# Side-chain replacements in a minibinder against a Streptomyces ESAT-6-like protein

A tryptophan on one of the target's helices was the most distinctive residue of this site, with side chains from both binder helices gathered around its ring. The target was an ESAT-6-like protein from Streptomyces, possibly a single domain of it, and the binder had 69 residues. All structures and effects reported here came from computational modelling of the interface, not from measurement.

Target sequence: MEITYEGVINASESVKKSATTMAQRLGDLQSQVKNVVDDWDGEAKEAFYARQRGWDATAQDLTQTLQKIGDLLREATHSYQAVDKKNAGRF

Starting binder: MSEEEKAIFRPWSDIAIDGLKVLENLLPELQKFLKQGPGDKDIAKIIEIVKKIVKKDRAIVAEFKRMLQ

Predicted structure:
């Protein structure tokens, strides 16, 4: 029984780690791009930020979705953890 | 899109592609877990959520790739 619950925990941890890495990459990228684009003239800068909103929203949605999926996977183990704790002792 | 704009946006596309790969790899793992156990309804619900997101995100990533070529 612990095999099933261990697999779900591993998937949750992997997904959440990926989400954390992506969130960090996205934040770093936003800062780096701002430093580059702030030197552009106003027309080019505004056109860039108009496009950025769509791309950034997509990347943020994926990051938040991975975080949510990881949380849901962890929640799915609660009933297994309660039963397993009674039988297997402390892990 | 200008070549300068493509170069700036390419890392956003890379992040989206990596996120999609995580979801695509997750699906078979969850399906294996569901087969091993009594069919946990929470896992089944998560599978359906991931399937919908993968379908949506595949289309978006394809659009990003086309715009950046």
């Amino acid at each position: 029984m612990e095999i099933t619950y261990e697999g779900v925990i591993n998937a949750s941890e992997s997904v959440k780690k990926s989400a954390t890495t992506m969130a960090q990459r996205l934040g770093d990228l936003q800062s780096q791009v701002k430093n580059v684009v702030d030197d552009w003239d106003g027309e080019a800068k505004e056109a860039f930020y108009a496009r950025q909103r769509g791309w950034d929203a997509t990347a943020q949605d994926l990051t938040q979705t991975l975080q949510k999926i990881g949380d849901l996977l962890r929640e799915a183990t609660h009933s297994y953890q309660a039963v397993d704790k009674k039988n297997a002792g402390r892990f | 899109m200008s070549e300068e704009e493509k170069a700036i946006f390419r890392p956003w596309s890379d992040i989206a592609i990596d996120g999609l790969k995580v979801l695509e790899n997750l699906l078979p793992e969850l399906q294996k877990f569901l087969k091993q156990g009594p069919g946990d309804k929470d896992i089944a619900k998560i599978i359906e959520i991931v399937k919908k997101i993968v379908k949506k995100d595949r289309a978006i990533v394809a659009e990003f790739k086309r715009m950046l070529q």

The tryptophan, target W55, lay against binder F9, W12, F64, M67 and L68. From there the binder followed a largely aliphatic surface toward target V8 and A76, while salt bridges engaged target R25, R51 and D61. Each round altered the incumbent, meaning the best design so far, and was judged against it.

## Round 1: F64→I

F64→I was predicted to impair binding. The phenylalanine, in the binder's second helix, had rested on target W55 and T58, and the variant could not be placed reliably. Isoleucine branches close to the backbone, which may have suited this helical position poorly.

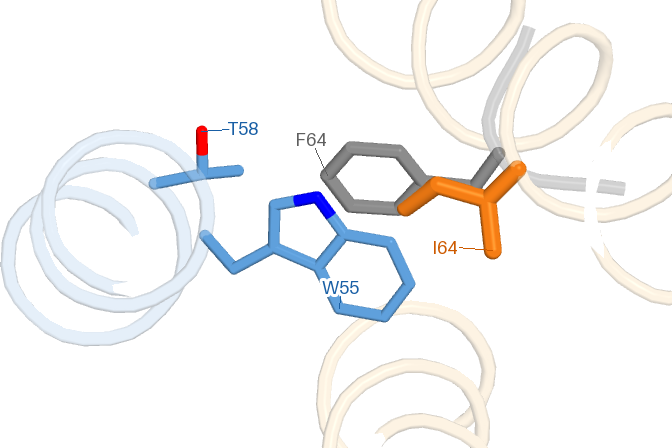
F64→I is shown beside target W55 and T58, with the old side chain in gray, the new one in orange and target residues in blue. The close-ups each come from a single predicted structure, whose polar contacts are dashed; the discussion ignores those that don't recur across predictions.

## Round 2: M67→L

Predicted affinity decreased with M67→L. Binder M67 had touched target W55 from near the end of the second helix. No dependable complex emerged for the variant, but flexible methionine may conform to the ring more easily than branched leucine.

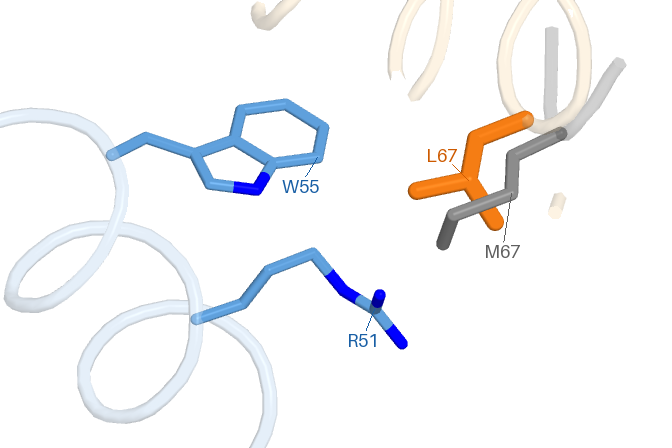
M67→L is shown with target R51 and W55.

## Round 3: L30→V

The L30→V variant was expected to be a weaker binder. The leucine had reached from the first helix to target L73. Valine is one carbon shorter and may have fallen short of that partner, although its position was too uncertain to tell.

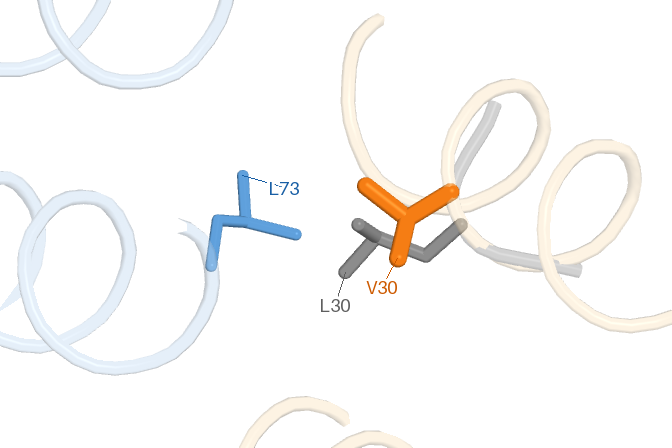
L30→V is drawn next to target L73.

## Round 4: F64→L

F64→L left predicted affinity about the same and was not kept. Leucine still met target W55, but both it and binder I60 lost touch with target T58, while binder F33 gained contact with target Y5. Set beside round 1, this suggested that side-chain shape mattered more here than aromatic character.

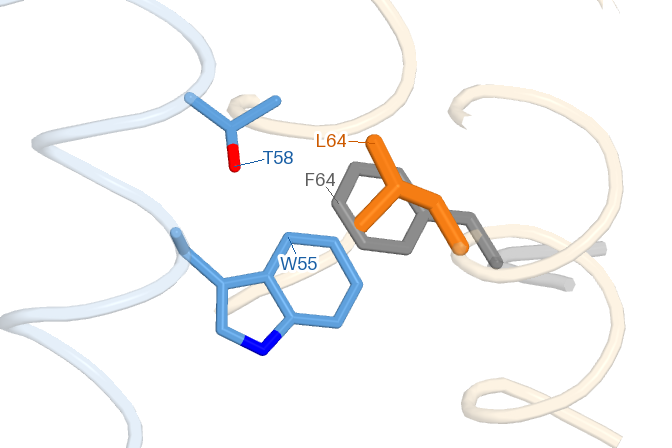
F64→L appears alongside target W55 and T58.

## Round 5: E5→W

The modelled interaction became much weaker with E5→W. The glutamate, early in the first helix, had formed a salt bridge with target R51. Tryptophan removed the charge and added a bulky ring; either could have contributed, and no trustworthy pose was available to distinguish them.

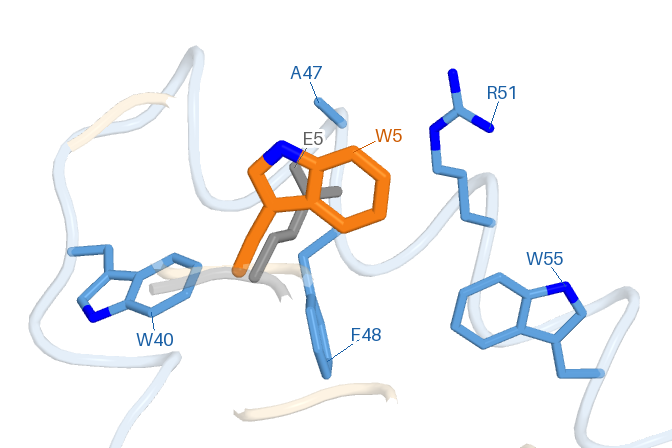
E5→W is shown among target W40, F48, R51 and W55.

## Round 6: E5→V

E5→V was predicted to impair binding, and the complex was left poorly defined. Valine likewise could not pair with target R51. Its penalty was smaller than that of tryptophan, consistent with a position that disfavored hydrophobic side chains, especially large ones.

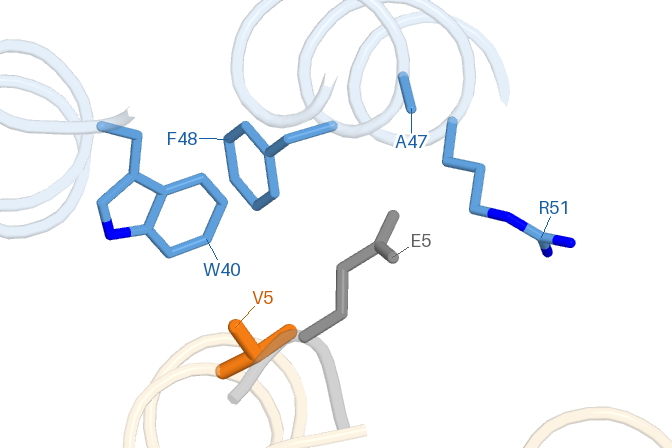
E5→V is shown with target W40, A47, F48 and R51.

## Round 7: E4→V/G19→F

Together, E4→V/G19→F decreased predicted affinity. Both original residues sat in the first helix, where binder E4 only grazed target W40 and binder G19 made marginal contact with target M22 and L66. Phenylalanine may have crowded a gap that glycine fitted, but the pose was unreliable and neither replacement was tested alone.

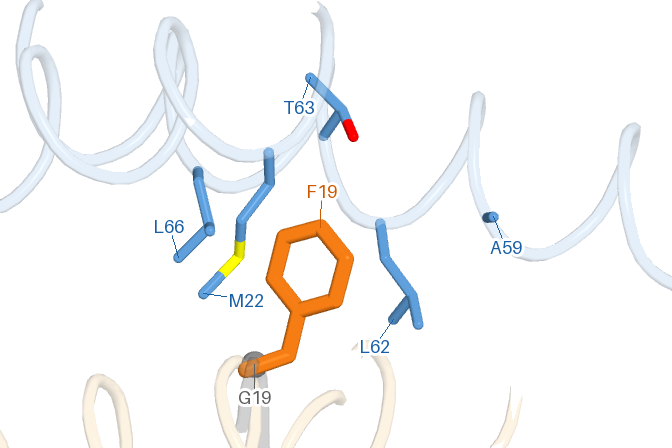
G19→F is drawn with target M22, A59, L62, T63 and L66.

## Round 8: L26→G

L26→G was expected to give a far weaker binder. Binder L26 had lain against target V15, and the variant had no well-defined placement. Glycine removes the hydrophobic side chain and tends to destabilize helices, so both the contact and the first helix may have suffered.

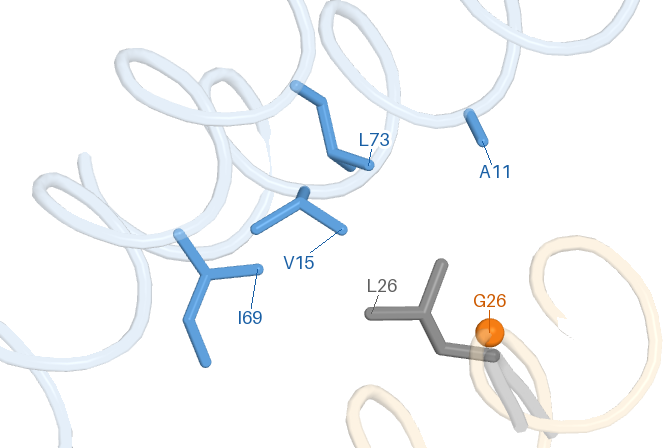
Binder L26→G is shown with target A11, V15, I69 and L73.

## Round 9: E5→S/I15→L

The modelled interaction weakened with E5→S/I15→L. Serine gave up the charge that had paired with target R51, and leucine reshaped a first-helix side chain that had rested on target R25 and L26. The new contacts were uncertain, and the two effects could not be separated.

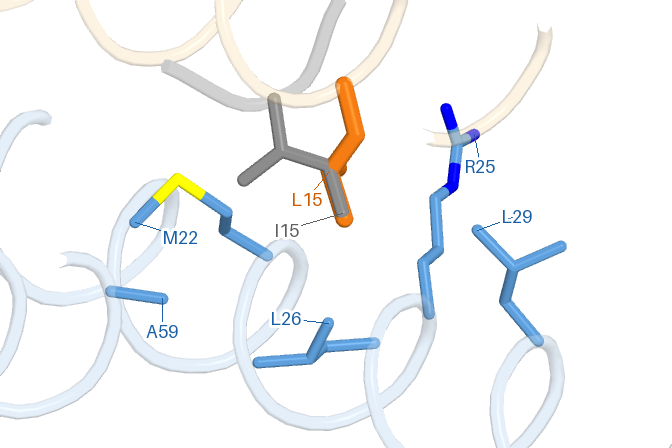
I15→L appears with target M22, R25, L26 and L29.

## Round 10: W12→N

W12→N lowered predicted affinity. From the first helix, binder W12 had spanned target L26, L29, Q30 and V33 on one side and Q52, W55 and D56 on the other, hydrogen-bonding to D56. Small, polar asparagine probably could not fill that space, though no reliable structure confirmed this.

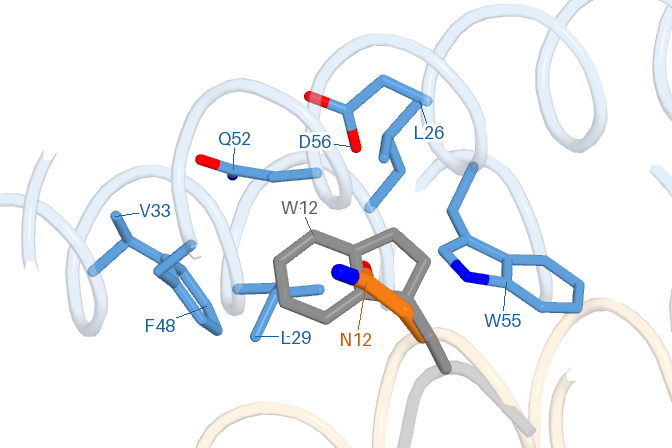
W12→N is shown amid target L26, L29, V33, Q52, W55 and D56.

## Round 11: I46→F

I46→F was predicted to impair binding, so the starting design remained the incumbent. Binder I46, in the second helix, had nestled against target L72 and L73. The variant's placement was doubtful, but a rigid ring may have been too large for this aliphatic patch.

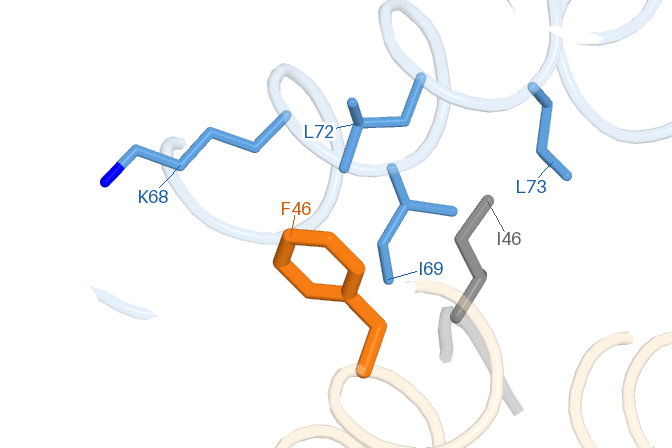
I46→F is drawn beside target K68, I69, L72 and L73.

## Round 12: D57→Y

Predicted affinity increased with D57→Y, and the variant became the incumbent. The aspartate, in the second helix, had scarcely reached target L62. Tyrosine lay against target T58 and L62 and formed hydrogen bonds to target D61 and the backbone of L62. The gain plausibly came from covering this surface, and perhaps from removing a negative charge near target D61.

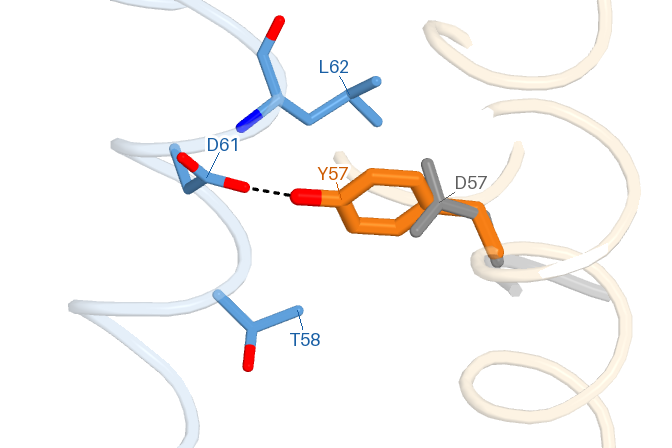
D57→Y is shown with target T58, D61 and L62.

## Round 13: G37→N

G37→N was predicted to improve binding and was carried forward. In the loop between the binder's helices, glycine had brushed target M1 and Y80, and asparagine was similarly peripheral to target I3 and Y80. Binder D40 gained a hydrogen bond to target Y80, whereas binder P38 lost contact with that tyrosine and binder E5 lost its salt bridge to target R51. These contacts did not clearly explain the gain.

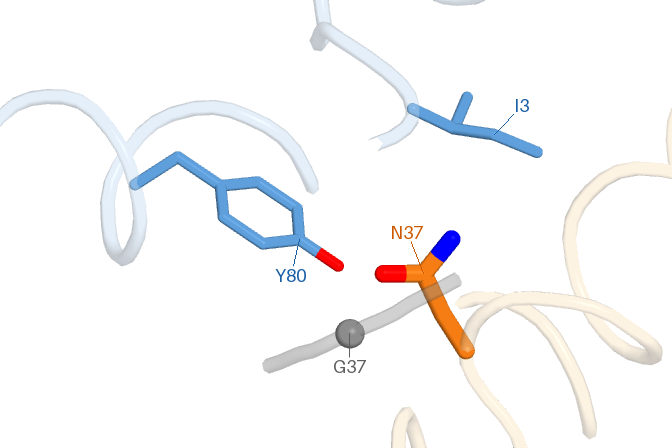
G37→N is shown near target I3 and Y80, with the old binder laid onto the new pose.

## Round 14: E29→F/F64→Q

The modelled interaction grew stronger with E29→F/F64→Q, and both replacements entered the incumbent. Binder E29, in the first helix, had made no lasting contact with the target, whereas phenylalanine covered target I3, G7, V8 and A11. The small glycine and alanine there probably left room for a ring. Binder Q64 stayed against target W55 but no longer met T58.

Elsewhere, binder V22 gained contact with target L66, binder K32 hydrogen-bonded to the backbone of target M1, and binder D40 moved its hydrogen bond from target Y80 to Y5. Target D61 lost its salt bridge to binder K56 and its hydrogen bond to binder Y57. The new aromatic contact was a plausible contributor, but neither replacement was isolated.

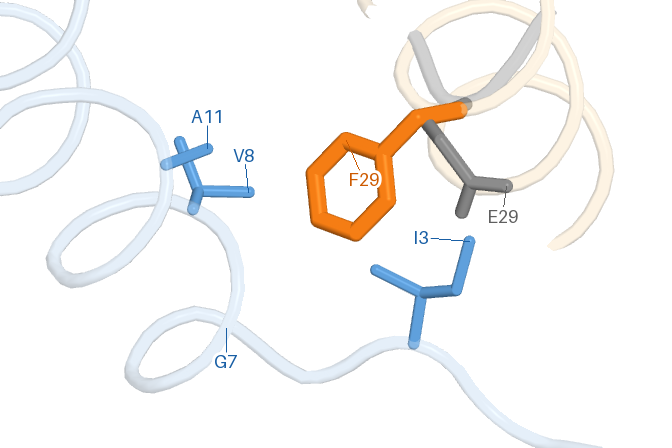
E29→F is drawn with target I3, G7, V8 and A11.

## Round 15: W12→Y

With W12→Y, predicted affinity was essentially unchanged, and the incumbent kept tryptophan. Tyrosine retained target L29, Q52, W55 and D56, traded target V33 for L26, and hydrogen-bonded to Q52 instead of D56. Binder I60 lost contact with target T58. Given the asparagine result, the position appeared to need a large aromatic side chain more than one particular hydrogen bond.

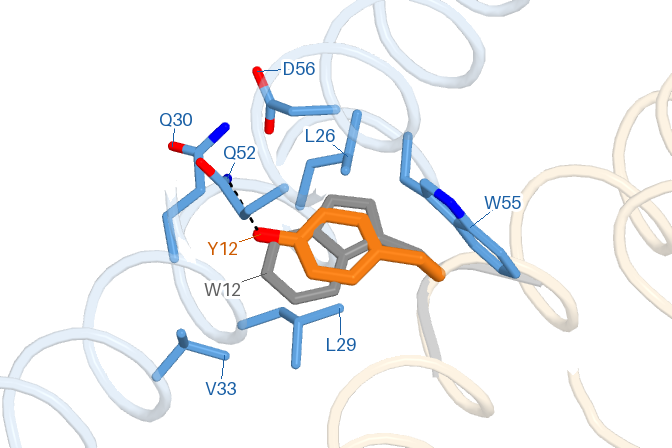
W12→Y is shown among target L26, L29, V33, Q52, W55 and D56.

## Round 16: Q31→E

Q31→E had no appreciable effect on the modelled interaction and was not adopted. Neither side chain engaged the target consistently from this first-helix position, which probably explained why the added charge mattered little.

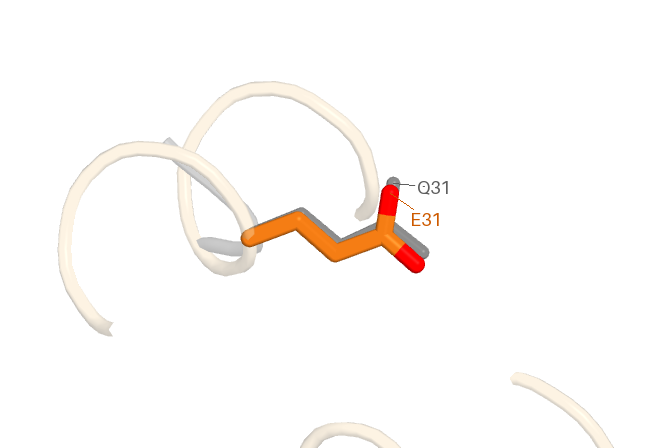
Q31→E is shown with no target residue close enough to be drawn.

## Round 17: I15→D/I46→L

The I15→D/I46→L variant was expected to be a weaker binder and was set aside. Binder D15 formed a salt bridge with target R25 in place of isoleucine's packing against target M22, R25 and L26. Binder L46 preserved the contacts with target L72 and L73.

Binder W12 gained target L26 but lost Q52 and D56, including its hydrogen bond, while binder E5 met target F48 and regained its salt bridge to R51. Placing a charge on a largely hydrophobic patch may have caused the loss, although a contribution from I46→L could not be excluded.

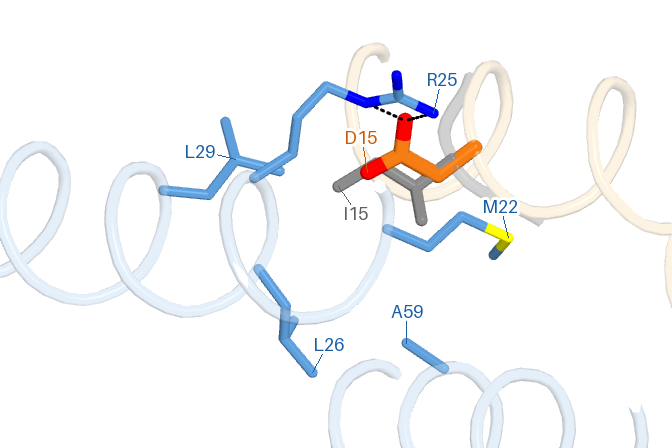
I15→D appears with target M22, R25, L26 and L29.

## The design with E29→F/G37→N/D57→Y/F64→Q

The best design was the incumbent from round 14, which was predicted to bind far more strongly than the starting binder.

Final binder: MSEEEKAIFRPWSDIAIDGLKVLENLLPFLQKFLKQNPGDKDIAKIIEIVKKIVKKYRAIVAEQKRMLQ

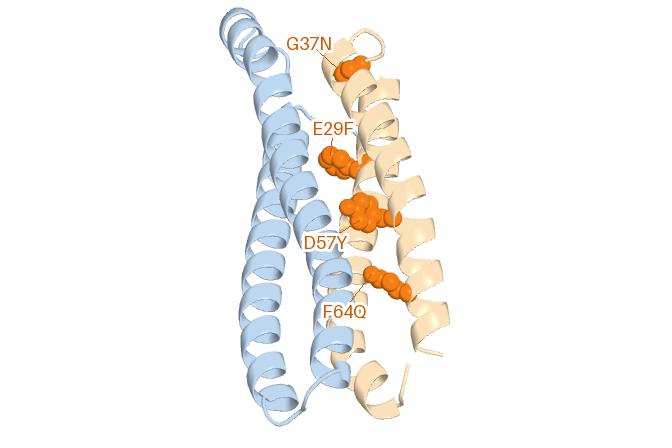
The whole final complex is shown with the target in pale blue, the binder in pale orange and the side chains that differ from the start as orange spheres.

## What the predictions favored

The predictions favored a hydrophobic binder face with aromatic anchors: tryptophan or tyrosine at position 12 beside target W55, and tyrosine at 57 against target T58 and L62. Phenylalanine at 29, over the target's N-terminal segment, was favored as part of a pair with Q64. Around target W55, methionine was preferred to leucine at binder position 67, while position 64 accepted phenylalanine, leucine or, in that pair, glutamine.

Between the anchors, binder I15, L26, L30 and I46 supplied aliphatic packing, and asparagine was preferred to glycine at loop position 37. Glutamate was the best residue tried at position 5, although its salt bridge was absent from the final complex.

The predictions argued against shrinking binder W12, L26 or L30, and against phenylalanine at 46, isoleucine at 64 or hydrophobic residues at 5. On the weaker evidence of paired replacements, they also disfavored a charge at 15 and a bulky ring at 19.